User: The target is a bacterial enoyl-CoA hydratase.

Target sequence: MSASIALKKVEGYIGKEIFLSEWTQITQDQINQFADSTMDHMWVHVDEEKAAKGPFGTTIAHGYLTLSLLPFFNYQVPMILEGMKFSINYGLDKVRFINPVVSGAKMRDRIVLATIEEKPGNRLLIKQNHTLEIEGQEKPACIAEALTMLFF

Starting minibinder: SRAEGERRLRELIEAVRRKYGERAREILVELVKKLRSPESSAVEVLVDGVAMKAGVEITEKDKKRMIRIISAYVASRQQ

Co-folded model of the target and the binder:
């Protein structure tokens, strides 16, 4: 059971779309909880009366809230690597917040397996390109190149 | 069509239950509910996931059939 064996089983997916999630609603309650957790209570996120008169017609999610959902979507991907013991979020190569996500909007994650690199110590470094799409809009909420280190 | 895709998927699910067992059927249903990509790569990832989670060896012939039927079902669902 090794990283090199696991790599061989999934290398055929490199560069390909491996998952597209169902639509998930982003609620005001969720936004408020994120504001509390991050101590970011800017009016555009949490003040419904002021935001109703603002540029978006309602409150919007924090950009970082949308990014924070990557694990939620990624856990739904049915790609299983036999022998993996655990994984950690290693980092991000690129993140862009492109379109605001209004309260109540639906978002989904389109995931492409970008690269896999074998590392010393029986590890794989995986990059997945995430496109967080918004229902009814051509431009996504966020694009993110997420790095995960897998330990075998 | 959507109805045709649903019918063929139901037939596939029963065939999977008969050949690979109830656990494989349960996992297949669970994973297909969440999949929205009709791309063969995404569907193949799903099929490999069923095999791994259920602890079964899915034949290459059955895998190709599953990919074809599931991809068509998912594509019909988007419209």
């Amino acid at each position: 059971m090794s990283a090199s064996i696991a790599l061989k089983k999934v290398e055929g997916y490199i560069g390909k779309e491996i998952f597209l999630s169902e639509w998930t609603q982003i609620t005001q309650d969720q936004i408020n909880q994120f504001a509390d957790s991050t101590m970011d209570h800017m009016w555009v996120h949490v003040d419904e009366e002021k935001a109703a008169k603002g540029p978006f017609g309602t409150t919007i999610a924090h950009g970082y809230l949308t990014l924070s959902l990557l694990p939620f979507f990624n856990y739904q991907v049915p790609m299983i690597l036999e022998g993996m013991k655990f994984s950690i979020n290693y980092g991000l190569d690129k993140v862009r917040f492109i379109n605001p996500v209004v309260s109540g909007a639906k978002m989904r994650d389109r995931i492409v397996l970008a690269t896999i690199e074998e590392k010393p110590g029986n590890r794989l470094l995986i990059k997945q390109n995430h496109t967080l799409e918004i229902e009814g809009q051509e431009k996504p909420a966020c694009i993110a190149e997420a790095l995960t280190m897998l330990f075998f | 069509s959507r109805a045709e895709g649903e019918r063929r998927l139901r037939e596939l699910i029963e065939a999977v239950r008969r050949k690979y067992g109830e656990r494989a059927r349960e996992i297949l249903v669970e994973l297909v509910k969440k999949l929205r990509s009709p791309e063969s790569s995404a569907v193949e990832v799903l099929v490999d996931g069923v095999a791994m989670k259920a602890g079964v060896e899915i034949t290459e012939k059955d895998k190709k059939r599953m990919i074809r039927i599931i991809s068509a079902y998912v594509a019909s669902r988007q419209q």

Expert: All structures and binding outcomes discussed here come from a prediction model, not from experiments.

User: The first trial is G49M, in the binder's third helix. What happens?

Expert: Predicted affinity falls sharply. G49 only grazes the target's P78 and I80, and with methionine there the model cannot place the binder reliably. A long side chain may crowd a spot where the helix runs close to the target. The starting design remains the baseline.

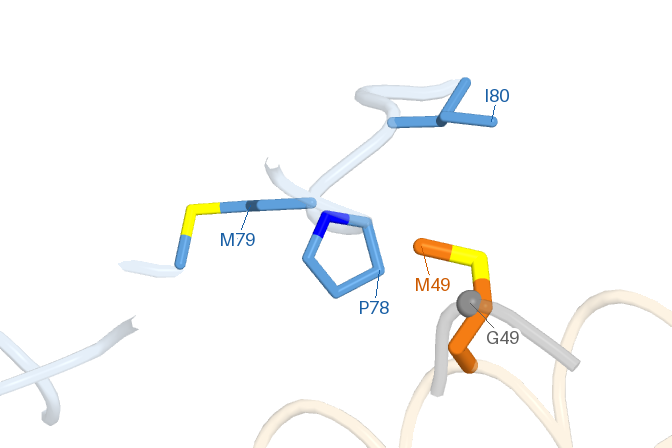
G49M near target P78, M79 and I80, with the old side chain in gray, the new one in orange and target residues in blue. In every panel, a dashed line is a polar contact in that particular model; some don't hold up in repeat predictions, and the text doesn't count them.

User: What about L31F in the second helix together with L46K in the third?

Expert: The pair is expected to hurt badly, so neither is kept. Binder L31 rests against target P78 and L46 brushes it, but the variant has no dependable binding position. Either the bulky ring or the new charge could disturb this nonpolar patch.

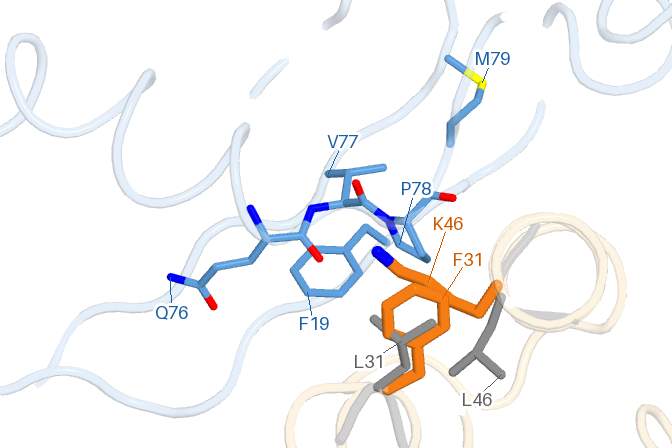
L31F and L46K laid onto the baseline's pose, near target F19 and Q76 to M79.

User: And L46I alone?

Expert: The modelled interaction gets weaker, and leucine stays. Isoleucine meets target P78 more fully, but the binder's loop suffers: L35 leaves target F19, while R36 loses its backbone hydrogen bond to target L20 and S37 its contact with that residue. Branching close to the backbone may shift how the helix sits.

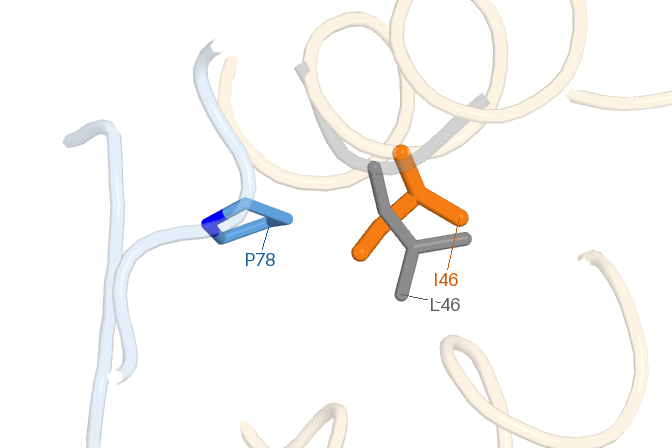
L46I beside target P78.

User: How does E44Y fare, in the third helix?

Expert: It is predicted to be very damaging and is dropped. Binder E44 lies against target Y13. A second aromatic ring might in principle stack there, but no reliable complex emerges.

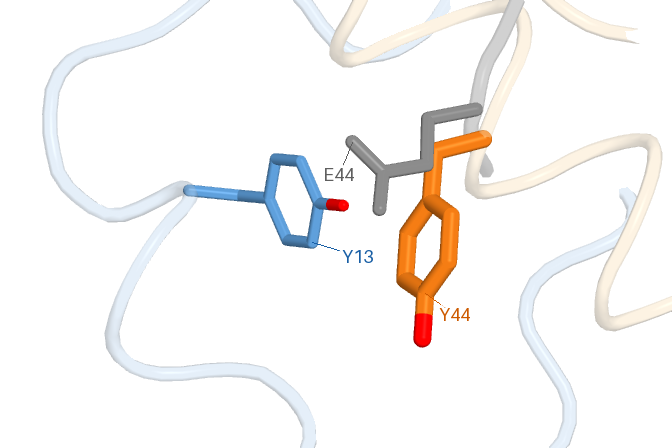
E44Y beside target Y13.

User: What does E39S do, in the loop before that helix?

Expert: Predicted affinity is much lower, so the baseline stands. Binder E39 leans on target E17, which the shorter serine hardly reaches. Removing a negative charge near another might seem useful, and the reduced contact alone does not explain so large a drop.

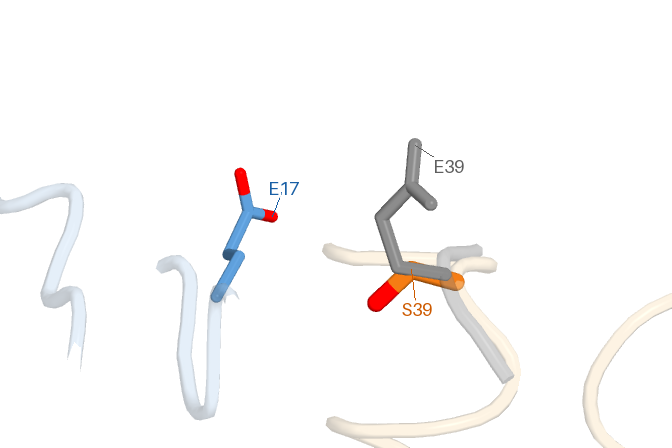
E39S beside target E17.

User: What about V45F, in the third helix?

Expert: Predicted affinity rises, and this becomes the baseline. Valine touches the target's Y13, I18, P78 and M79. Phenylalanine gives up M79 but adds V77 and I80, suggesting that the ring fills this hydrophobic patch better.

The binder's backbone at 44 and 45 now hydrogen-bonds to target Y13, and binder D48 and M52 reach target I80 and L81, respectively. In exchange, binder E39 loosens from target E17 and K53 leaves target I80.

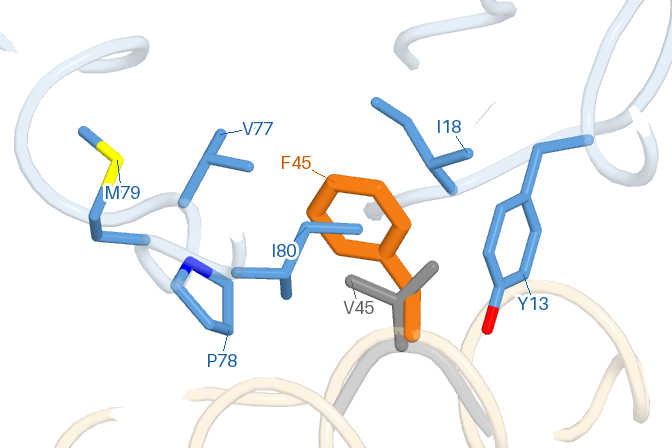
V45F among target Y13, I18 and V77 to I80.

User: What does S41N do, near the start of that helix?

Expert: The modelled interaction gets far weaker, and serine is retained. Binder S41 sits against target K16 and hydrogen-bonds to the backbone of target E17. Asparagine leaves the binding position uncertain. It can form hydrogen bonds too, but perhaps not with the same geometry.

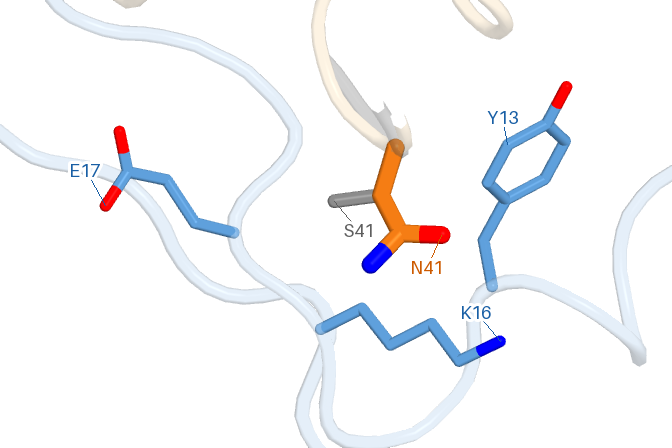
S41N near target Y13, K16 and E17.

User: And E39Y in the loop?

Expert: This is expected to hurt considerably and is not kept. Binder E39 now only skims target E17, yet tyrosine leaves the model without a convincing complex. So faint a contact offers little explanation.

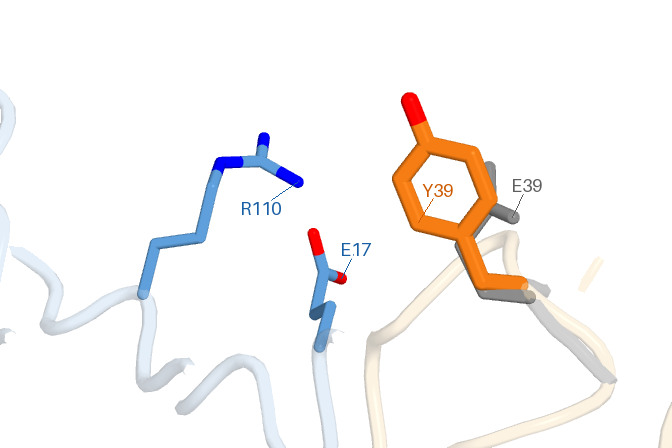
E39Y near target E17 and R110.

User: How does F45R compare with the baseline?

Expert: Predicted affinity drops steeply, so F45 stays. Its ring nestles among target Y13, I18, V77, P78 and I80, whereas the arginine variant cannot be placed with confidence. Burying a charge in these largely nonpolar surroundings is probably costly.

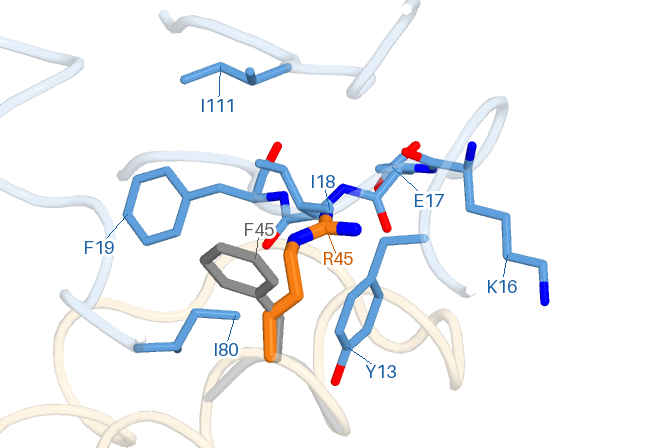
F45R laid onto the baseline's pose, near target Y13, K16 to F19, I80 and I111.

User: What about E44Y now that F45 is present?

Expert: Again it is predicted to be highly damaging and is discarded. Binder E44 both touches target Y13 and hydrogen-bonds to it through its backbone. Tyrosine gives no trustworthy arrangement, just as it does alongside V45.

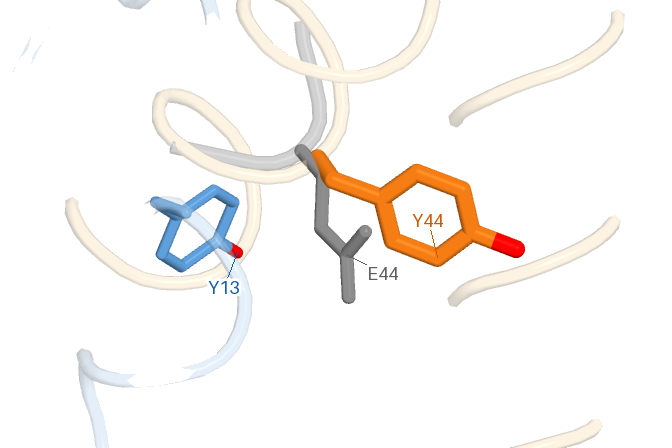
E44Y beside target Y13, in the design carrying F45.

User: What happens with V32I in the second helix plus E39K in the loop?

Expert: Together they are expected to help, and both enter the baseline. Binder position 32 has no consistent target contact before or after. K39 settles against target E17, which glutamate only skims. A long, positive side chain plausibly suits that acidic neighbor, although no salt bridge appears and the gain cannot be assigned to either mutation alone.

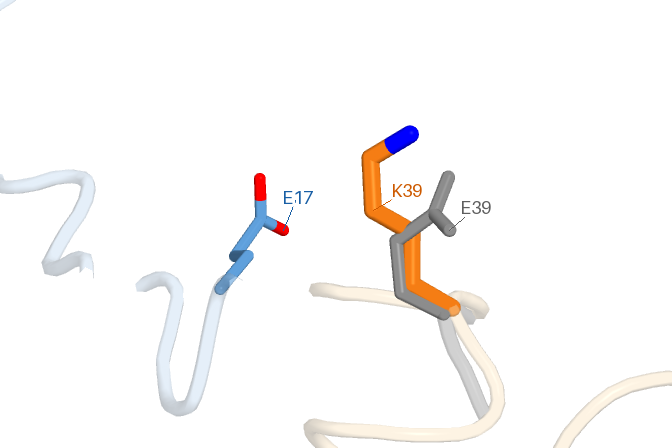
E39K beside target E17.

User: And L46V, in the third helix?

Expert: Predicted affinity is lower, so L46 remains. Valine brushes target P78 much as leucine does, but binder L35 loses target F19 and binder R36 loses its backbone hydrogen bond to target L20. Isoleucine causes these losses too, suggesting that branching next to the backbone here unsettles the loop.

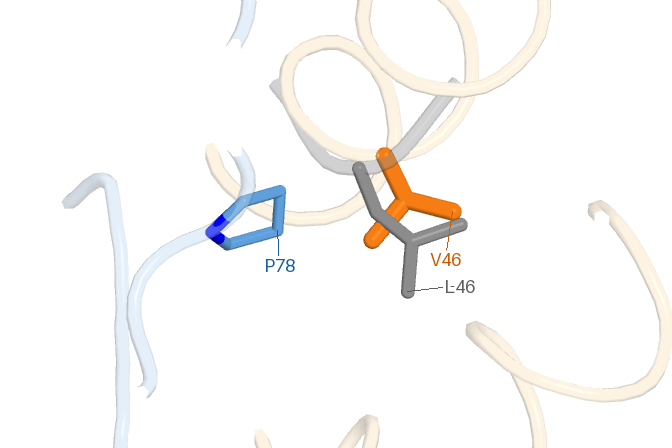
L46V beside target P78.

User: What does E44I do?

Expert: The modelled interaction weakens greatly, and the baseline is unchanged. Isoleucine preserves both the contact and the backbone hydrogen bond with target Y13. However, binder F45 loses its own hydrogen bond to Y13, and binder L35 and S37 separate from target F19 and L20. Taken with tyrosine, this suggests that bulky, less polar replacements disturb the binder's seating.

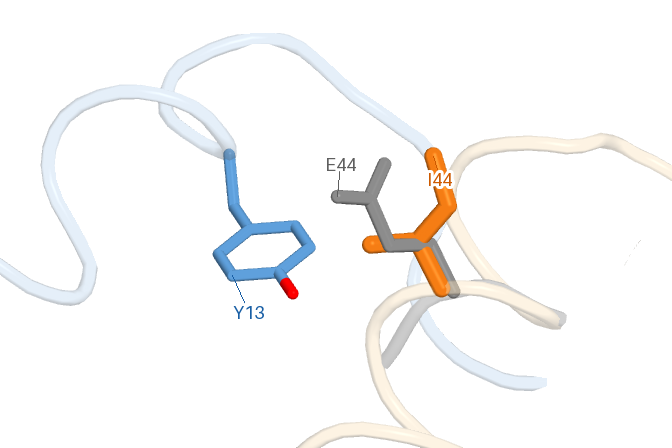
E44I beside target Y13.

User: What about S41G?

Expert: Predicted affinity falls a long way, and the mutation is dropped. Glycine removes the hydroxyl that bonds to the backbone of target E17, and no well-defined complex results. Since it is smaller than serine, crowding cannot be the whole story at this position.

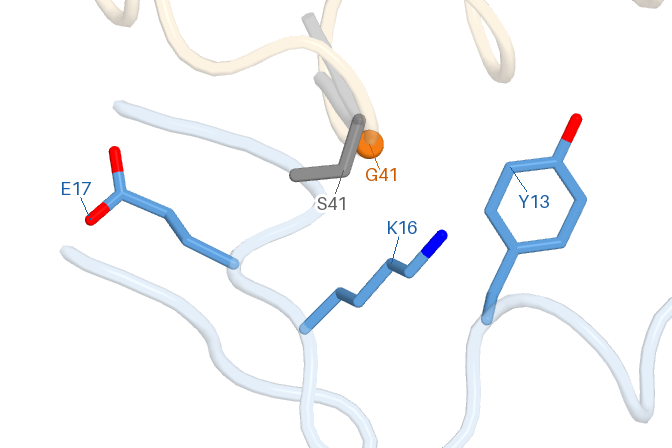
S41G near target Y13, K16 and E17.

User: And S41V?

Expert: It is also expected to hurt severely, so S41 stays. Valine is fairly small, but its side chain cannot hydrogen-bond to target E17, and the binder's placement is again unreliable. All three replacements point to a need for serine's short, well-placed hydroxyl.

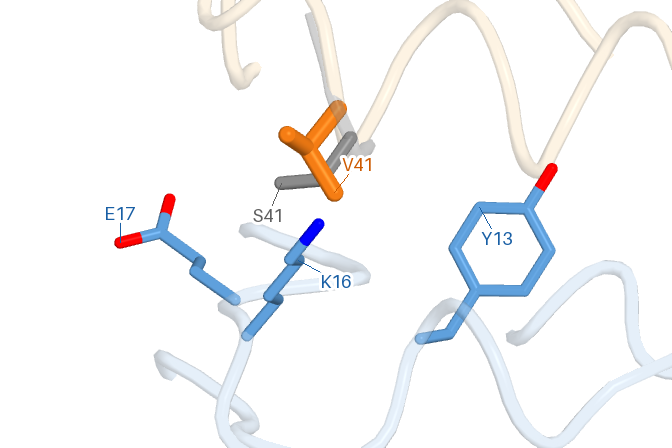
S41V near target Y13, K16 and E17.

User: How does R36E in the loop fare with D48R in the third helix?

Expert: Predicted affinity is far lower, and neither is carried forward. Binder R36 lies along target L20, S21 and E22, with a backbone hydrogen bond to L20 and a salt bridge to E22. Binder D48 hydrogen-bonds to target Y13 and touches I80.

With both charges reversed, the model finds no settled complex. Binder E36 could repel target E22, and R48 could disrupt the bond to Y13, but this trial cannot separate those effects.

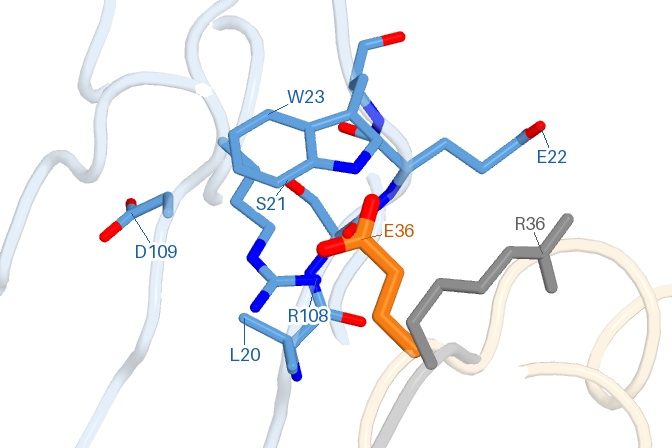
R36E laid onto the baseline's pose, near target L20 to W23, R108 and D109.

User: What about L35Q, in the loop?

Expert: It is predicted to be advantageous and joins the baseline. Leucine simply rests on target F19. Glutamine keeps that contact and adds hydrogen bonds to the backbone of target I18 and L20. Its amide seems to satisfy exposed polar groups along this strand, outweighing a lost contact between binder M52 and target M79.

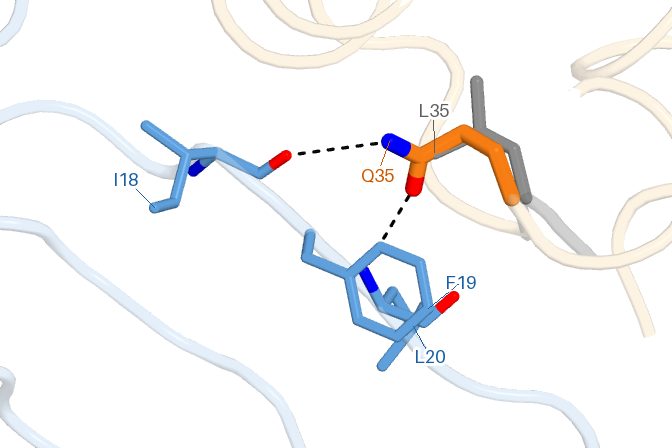
L35Q beside target I18, F19 and L20.

User: And G49F, in the third helix?

Expert: The modelled interaction gets weaker, so glycine is kept. Phenylalanine presses against target P78, M79 and I80, which glycine only grazes, but binder M52 loses target L81. As with methionine, added bulk may push the helix out of place, despite the fuller local contact here.

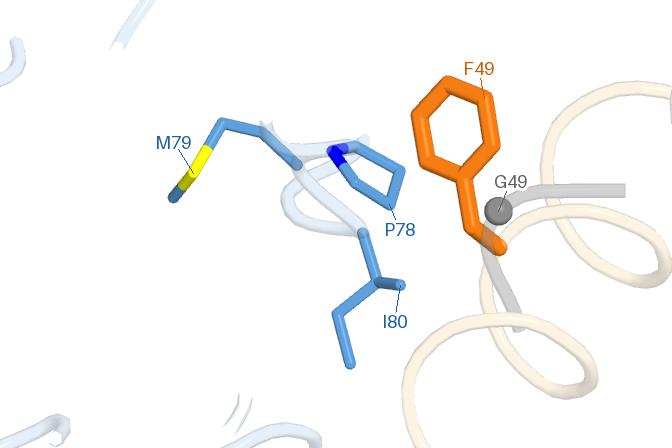
G49F beside target P78, M79 and I80.

User: Which design comes out best overall?

Expert: The baseline carrying V32I, L35Q, E39K and V45F. Its predicted affinity is far higher than the starting design's, and its interface is modelled with confidence.

Final sequence: SRAEGERRLRELIEAVRRKYGERAREILVELIKKQRSPKSSAVEFLVDGVAMKAGVEITEKDKKRMIRIISAYVASRQQ

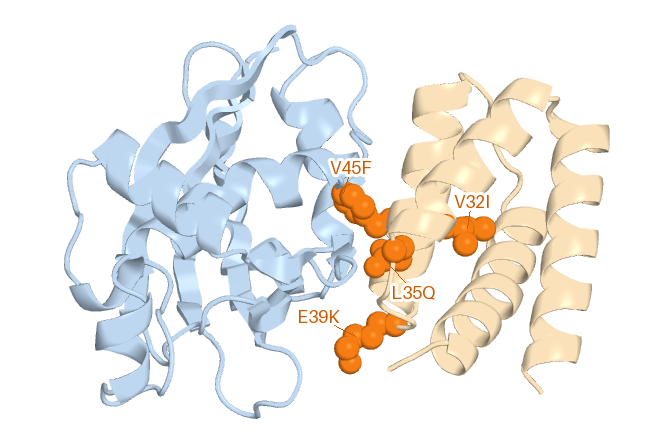
The whole final complex, with the target in pale blue, the binder in pale orange and side chains that differ from the start as orange spheres.

User: What does this target want from a binder?

Expert: The predictions favor a hydrophobic anchor flanked by well-placed polar groups. Binder F45 provides the anchor, an aromatic ring among target Y13, I18, V77, P78 and I80. Nonpolar binder residues L31 and M52 extend the interface over target P78 and I80 to E82, while binder E44 and D48 engage target Y13.

Along target K16 to E22, the predictions favor hydrogen bonds to the backbone, made by the binder's Q35 amide, S41 hydroxyl and main chain at R36 and A42. Positive side chains appear to suit the acidic residues there, with binder R36 at target E22 and K39 at target E17, although neither charge's benefit is isolated.

In the binder, they argue against a charge at 45, bulk at 49, isoleucine or valine at 46, tyrosine or isoleucine at 44, serine or tyrosine at 39, and replacing S41. Extra contact at one position is not expected to pay when it loosens the rest of the interface.